# Designing a minibinder for a bacterial HNH domain-containing protein

The target is an HNH domain-containing protein from bacteria.

Target sequence: MAYKNIEDRKAASKRHYYANKLKYLERNQKYRKYIKDLVRDIKEKTPCADCGVNYPYYVMDFDHLENQEKSNIISFFAQTGRVGALKLELAKCEVVCSNCHRARTHKRLE

Starting binder sequence: NHGLTIKEQIEAAADMYETLLIDAIDAGDEVRAARVHMGFQRWYHRMRHLFTDDHIALYKDKFNYLNFLIQEKFD

The predicted pose of the binder on its target:
Amino acid sequence: MAYKNIEDRKAASKRHYYANKLKYLERNQKYRKYIKDLVRDIKEKTPCADCGVNYPYYVMDFDHLENQEKSNIISFFAQTGRVGALKLELAKCEVVCSNCHRARTHKRLE
Amino acid sequence: NHGLTIKEQIEAAADMYETLLIDAIDAGDEVRAARVHMGFQRWYHRMRHLFTDDHIALYKDKFNYLNFLIQEKFD
């Protein structure tokens, strides 16, 4: 059904969301778990691009090669369960340890 | 805002960001949708020190609704 104005669209969207809220939240929780596990596995398998050391996942970061401000879009995809888009964007990143990532960040600001 | 309670400020912010998000969705502009989504989170983090637990729960409900809108369009 085509909605003629934004307030009718908002009302219709809220009706859908609140009628199905529990199903949405359960699905979103599954997506977040899947993404968390995917990101951990990549970090654990990939040595740091700069120093070559393979650290635990919680030491590793994704460094976006094209635009540092695009890290916002990675977080957006992860939080909204956009799994396909997340995988494509992660392919544009390098995995670096926290020390090397901090060094990269500092050098880019100079 | 002097005239709004914290609850009313959360509701007003959520309504404004919903409008901005729908505009980005209608344009097919996922980058702009991401900026809108981040903007609501930055607003929350700026205001967070003033929130009770009930305010946080209200914010989270609004945030989850915005995530739903994104998933419905870009999924």

Every structure and every change in binding described here is a computer model's prediction, and none has been observed in an experiment.

1. F63V and N64D change neighbours in the binder's third helix, where Phe63 grazes the target's Gln79 and Asn64 rests against its Leu25. Is binding tighter, looser or the same? Tighter, the model predicts, so this variant becomes the parent sequence. Val63 has no stable partner, and Asp64 stays against Leu25. Elsewhere, the binder's Arg35 forms a salt bridge with the target's Glu69, and its Tyr65 a hydrogen bond to the target's Ser13. Extra negative charge may suit a surface rich in lysine and arginine, but the local contacts do not explain the gain, and neither substitution can be credited alone.

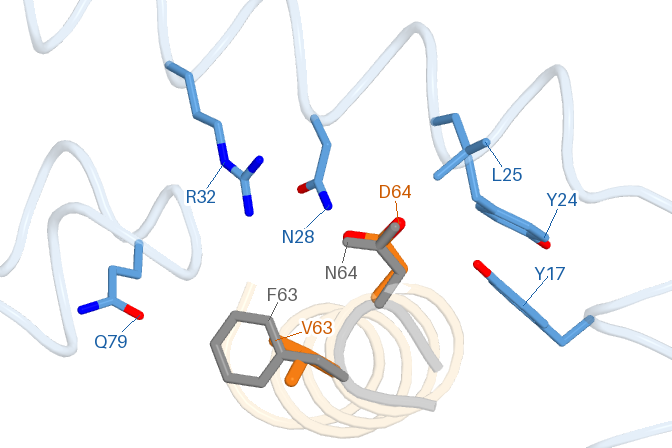
F63V and N64D near the target's Tyr24, Leu25, Asn28 and Gln79, with old side chains in gray, new ones in orange and target residues in blue. Each close-up shows one of several predicted models, with close polar atoms joined by dashes; a bond that most other predictions lack is treated as absent in the text.

2. Q71Y replaces a third-helix glutamine that lies against the target's Thr80 and hydrogen-bonds to its backbone, as well as to Arg27 and Asn28. True or false: this variant binds less tightly than the parent sequence? True, its predicted binding is weaker. Tyr71 leans on the target's Arg27 and Tyr31 and makes none of those hydrogen bonds. A slender amide that can both donate and accept them probably fits this polar site better than a bulky ring.

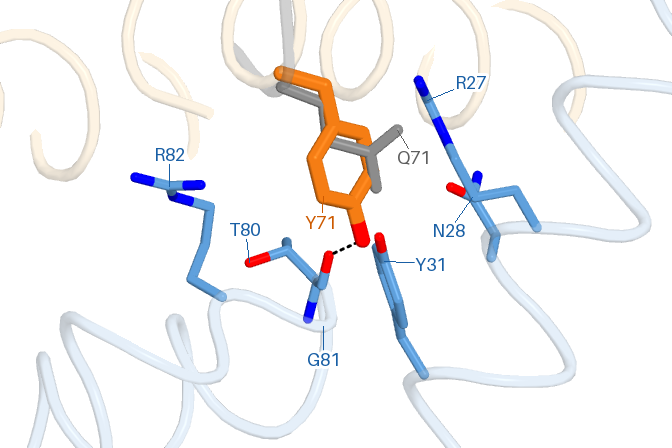
Q71Y with the target's Arg27, Asn28, Tyr31 and Thr80.

3. E72Q takes the charge off the next binder residue, which forms a salt bridge with the target's Arg27. What is the effect on binding? Neutral, by prediction, and the parent sequence stays. Gln72 only brushes the target's Tyr24 and Arg27. The bridge seems to be worth little, as is common where water competes for both charges.

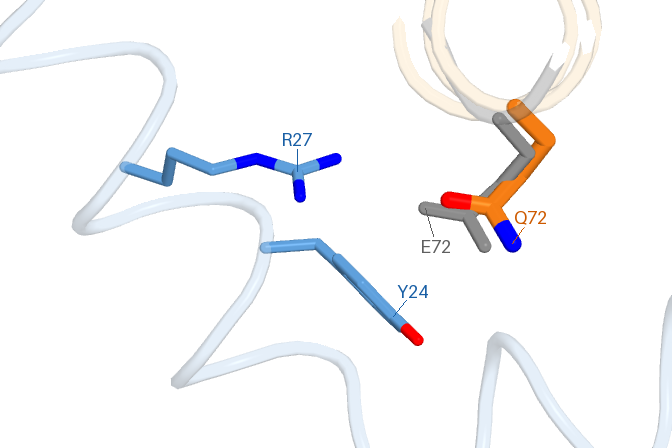
E72Q beside the target's Tyr24 and Arg27.

4. A33G removes a methyl group in the binder's second helix that just reaches the target's Phe76. Would you expect this to help the binder engage? No, predicted engagement is unaffected, and Ala33 stays. Gly33 is just as marginal a neighbour of Phe76, so there was probably little contact to lose.

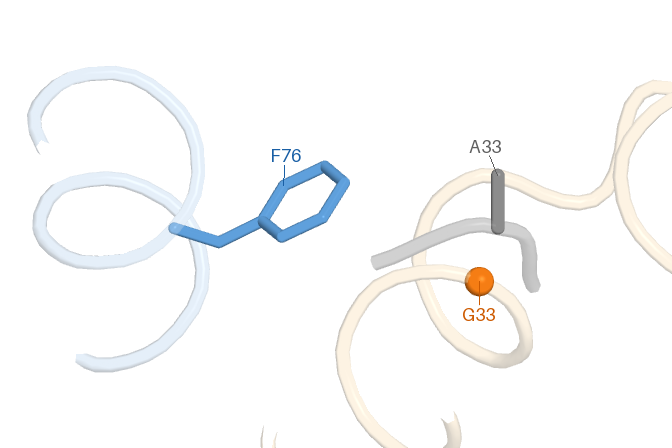
A33G next to the target's Phe76.

5. E30R and Y65E come together. Glu30, in the second helix, lies against the target's Phe76 and Phe77 and pairs with its Arg82. Tyr65, in the third, covers the target's Ser13, Lys14 and Tyr17 and hydrogen-bonds to Ser13. Do these substitutions leave binding intact? No, they are predicted to impair it severely. Arg30 brings a positive charge close to Arg82 and loses both phenylalanines. Glu65 still meets Tyr17 and gains a salt bridge to Lys14, but lets go of Ser13. Charge repulsion and the missing aromatic ring are both plausible causes, and this variant cannot separate them.

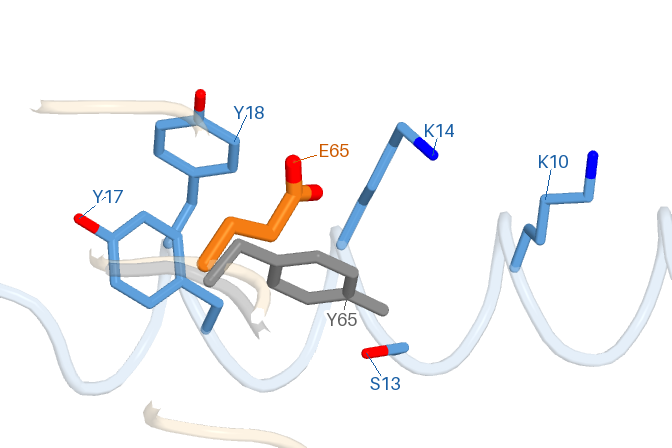
Y65E among the target's Ser13, Lys14 and Tyr17.

6. I70Y enlarges a third-helix residue that sits against the target's Phe76 and Thr80. What is your verdict: tighter, looser or the same? Looser, according to the model. Tyr70 keeps Phe76 but trades Thr80 for Arg82, while the binder's Glu30 loses the target's Phe77 and its Met38 moves from the target's Asn72 to Phe76. The ring may be too large to fit without unsettling its neighbours, and Ile70 is retained.

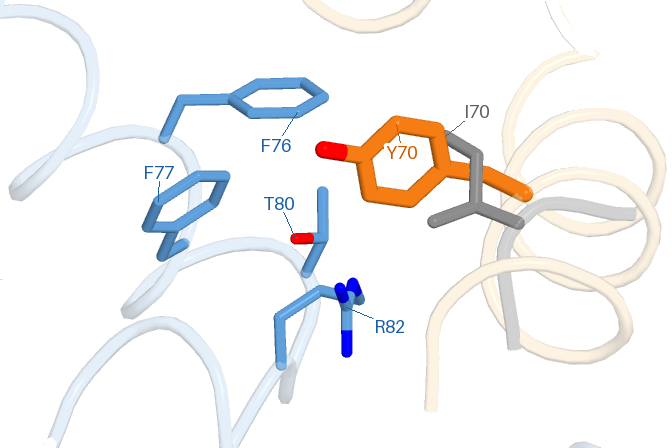
I70Y with the target's Phe76, Phe77, Thr80 and Arg82.

7. A34D puts a charge in the second helix, where alanine touches the target's Phe76. True or false: the variant binds less tightly than the parent sequence? False; it is predicted to bind more tightly and becomes the new parent sequence. Asp34 nestles against the target's Phe77 and forms a salt bridge with Arg82, in the adjoining loop. The binder's Met38 also reaches the target's Ile73, although the bridge from its Arg35 to the target's Glu69 disappears. The likely benefit is a short acidic side chain that meets the arginine while staying in touch with the aromatic patch.

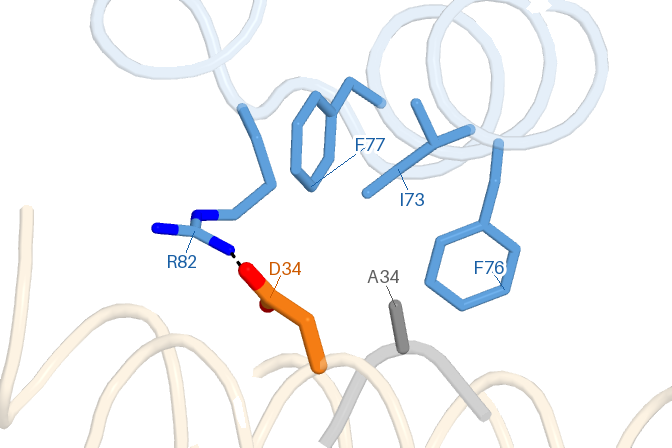
A34D with the target's Ile73, Phe76, Phe77 and Arg82.

8. I25L and D61T alter the first and third helices. Ile25 skims the target's Arg9, whereas Asp61 touches and hydrogen-bonds to its Tyr18 and pairs with its Lys21. What verdict describes the effect? Neutral is the prediction, so neither is kept. Leu25 has no lasting contact, and Thr61 merely grazes the target's Tyr17. Meanwhile the binder's Asp64 and Asn67 pick up hydrogen bonds with the target's Tyr24, which may offset what Asp61 supplied.

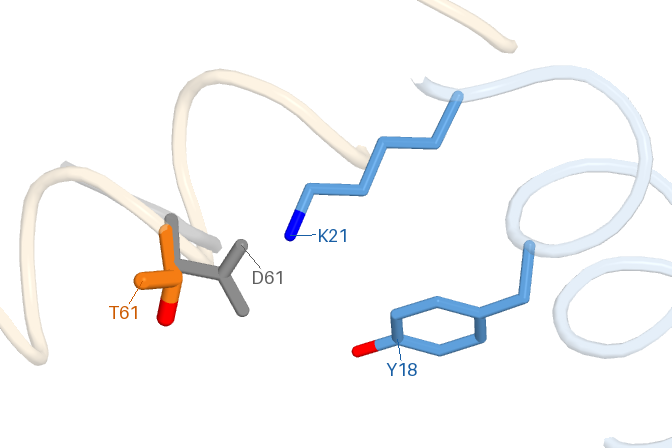
D61T beside the target's Tyr18 and Lys21.

9. I22Q replaces a first-helix residue resting on the target's Arg9, and V63F restores phenylalanine where valine has no regular partner. Should these help the binder engage? Yes, the model expects them to, and both enter the parent sequence. Gln22 has only glancing contact with the target's Ile6 and Arg9, but Phe63 now settles against its Phe76 and Thr80. That added packing is a plausible cause, though it is not isolated from I22Q. The same ring hardly reached the target in the starting design, so its value may depend on the rest of the sequence.

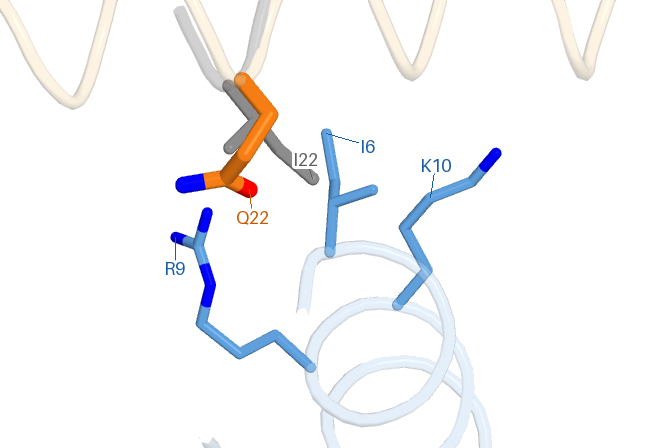
I22Q near the target's Ile6, Arg9 and Lys10.

10. Y65K and N67K put lysines on the third helix. Tyr65 lies across the target's Ser13, Lys14 and Tyr17 and now hydrogen-bonds to the Lys14 backbone. Asn67 touches the target's Thr80 and hydrogen-bonds to its backbone. Does binding survive intact? No, predicted binding falls sharply. Lys65 keeps the same neighbours but loses the hydrogen bond, and Lys67 holds on to Thr80 while approaching the target's positive Arg32. The binder's Glu18 also loses its bridge to the target's Lys14. Adding positive charge to face a basic surface is a likely problem, as is losing the ring, but the cost cannot be divided between the substitutions.

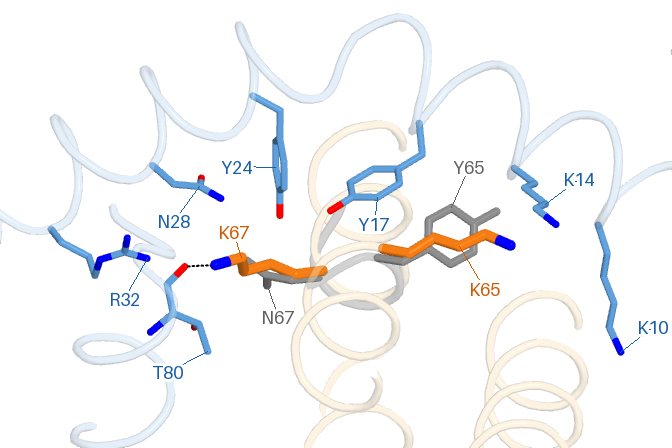
Y65K and N67K with the target's Lys14, Tyr17, Arg32 and Thr80.

11. M38V shortens a second-helix residue lying on the target's Ile73 and Phe76. Q71L accompanies it, replacing the glutamine that now hydrogen-bonds to the target's Asn28 and touches its Arg82. Tighter, looser or unchanged? Much looser, in the prediction. Val38 keeps its partners and adds the target's Phe77, but the binder's His37 and Phe63 both lose Phe76. Leu71 turns to the target's Arg27 and Tyr31, just as tyrosine did, and makes no hydrogen bond. This supports a need for glutamine's amide, although valine, which is less suited to helices than methionine, may share the blame.

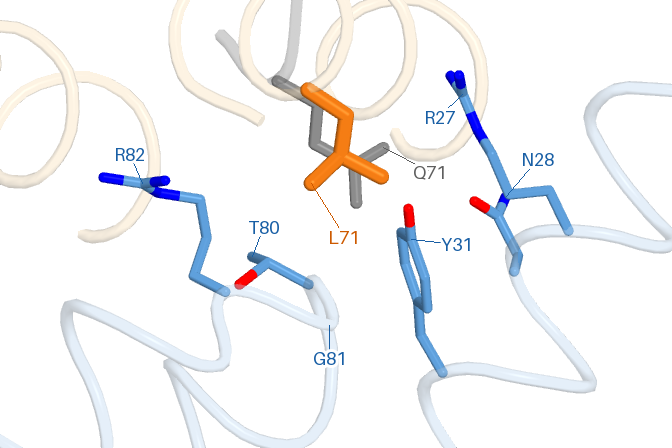
Q71L with the target's Arg27, Asn28, Tyr31 and Arg82.

12. F68Y adds a hydroxyl to a third-helix ring that contacts the target's His16, Tyr17 and Tyr24. True or false: this variant binds less tightly than the parent sequence? False; computed binding is roughly equal, and Phe68 stays. Tyr68 loses His16 but keeps both tyrosines, which may be the contacts that matter more.

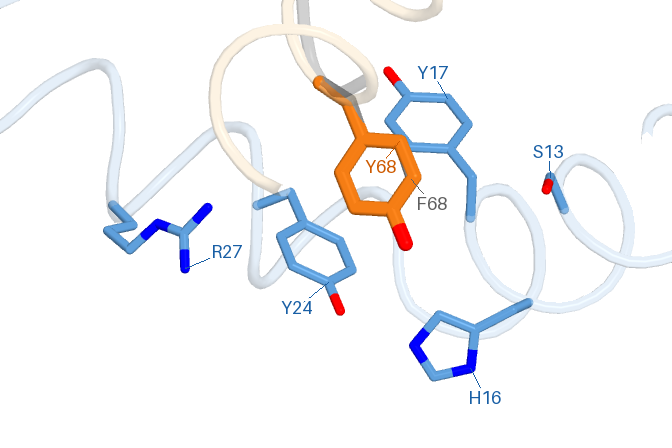
F68Y among the target's His16, Tyr17 and Tyr24.

13. E30G and E72D change binder residues that form salt bridges with the target's Arg82 and Arg27, respectively. How would you sum up the effect? Neutral, says the model, and neither is carried forward. Gly30 and Asp72 both lose steady contact with the target. The binder's Asp34 also pairs with Arg82, so Glu30 may now be redundant, and position 72 again seems able to do without its bridge.

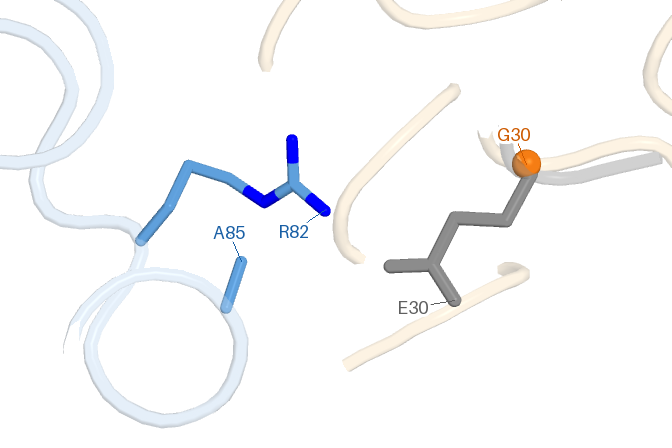
E30G near the target's Arg82 and Ala85.

14. I70L rearranges the branching of a binder side chain that now rests against the target's Arg82. Would you expect better engagement? No, it appears unaffected in the model, so isoleucine remains. Leu70 makes only slight contact with Arg82. Set beside the tyrosine result, this suggests that avoiding bulk matters more here than exact shape.

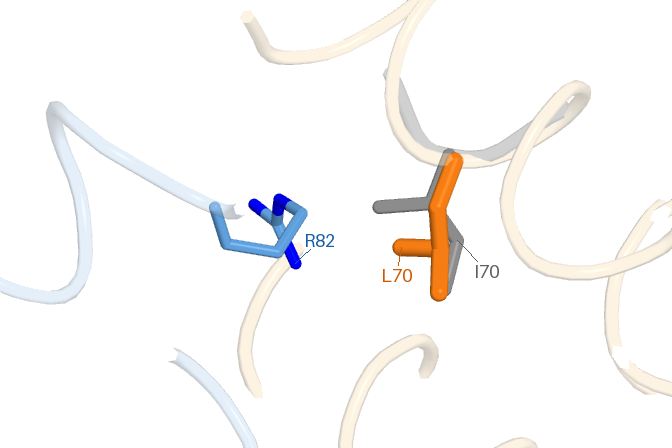
I70L beside the target's Arg82.

15. D61E lengthens the binder's acid that engages the target's Tyr18 and Lys21. Does it leave binding intact? Yes, predicted binding is essentially untouched, and the parent sequence stands. Glu61 reproduces the packing and hydrogen bond with Tyr18 and the salt bridge with Lys21, so the site apparently accommodates either length.

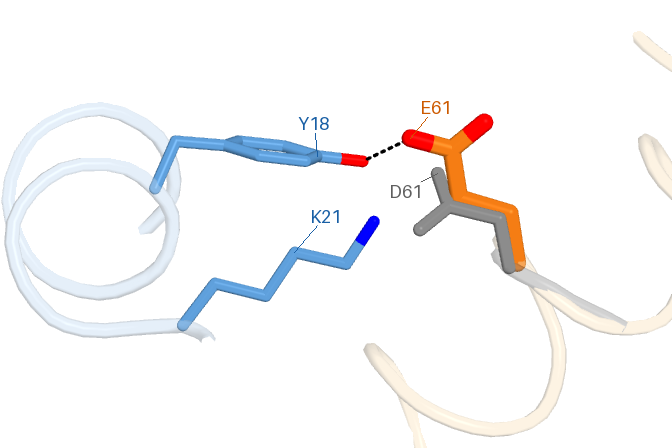
D61E with the target's Tyr18 and Lys21.

16. N67L and F68V both lie in the third helix. Asn67 touches the target's Thr80 and hydrogen-bonds to its backbone, while Phe68 meets its His16, Tyr17 and Tyr24. Is the verdict tighter, looser or the same? About the same, as computed, so neither is adopted. Leu67 gives up the hydrogen bond but lies against Thr80 and Arg82, and Val68 still reaches both tyrosines. Nonpolar contact may be enough at these positions, though a gain at one could hide a loss at the other.

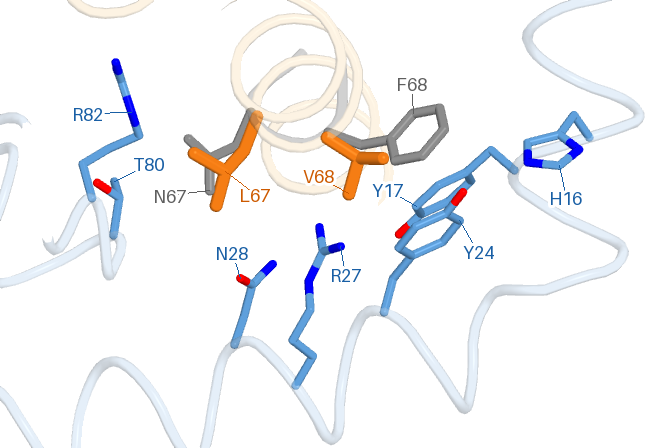
N67L and F68V with the target's Tyr17, Tyr24, Thr80 and Arg82.

The best design overall is variant 9, which is predicted to bind far better than the starting design, with a confidently modelled interface. It carries I22Q, A34D and N64D, and position 63 is back to phenylalanine.

Final binder sequence: NHGLTIKEQIEAAADMYETLLQDAIDAGDEVRADRVHMGFQRWYHRMRHLFTDDHIALYKDKFDYLNFLIQEKFD

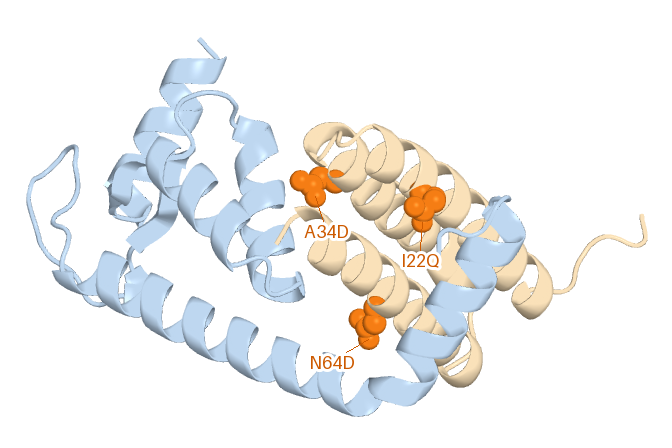
The whole final complex, with the target in pale blue, the binder in pale orange and the side chains that differ from the start as orange spheres.

What does this target want from a binder? The predictions favor acidic side chains facing its basic ones. The clearest case is the binder's Asp34 against the target's Arg82, the only substitution to improve predicted binding by itself. In the first helix, the binder's Asp15, Glu18 and Asp26 pair with the target's Lys10, Lys14 and Arg9, though these positions were never varied. Some salt bridges look dispensable, including those from binder positions 61 and 72, and from 30 once Asp34 is present.

The predictions also favor keeping the binder's Gln71 as a hydrogen-bonding amide near the target's Asn28, with a moderate aliphatic side chain at position 70. The binder's Met38 and Phe63 cover the target's patch around Phe76, and its Tyr65 lies across Ser13, Lys14 and Tyr17. These look worth keeping, although the evidence comes from paired substitutions. Binder position 68 accepts phenylalanine, tyrosine or, alongside Leu67, valine against the target's Tyr17 and Tyr24.

The modelled results argue against tyrosine at binder position 70, against replacing Gln71 with a ring or a nonpolar side chain, and, less certainly, against a charged residue at 65 or positive charge at 30 and 67, where it approaches the target's arginines.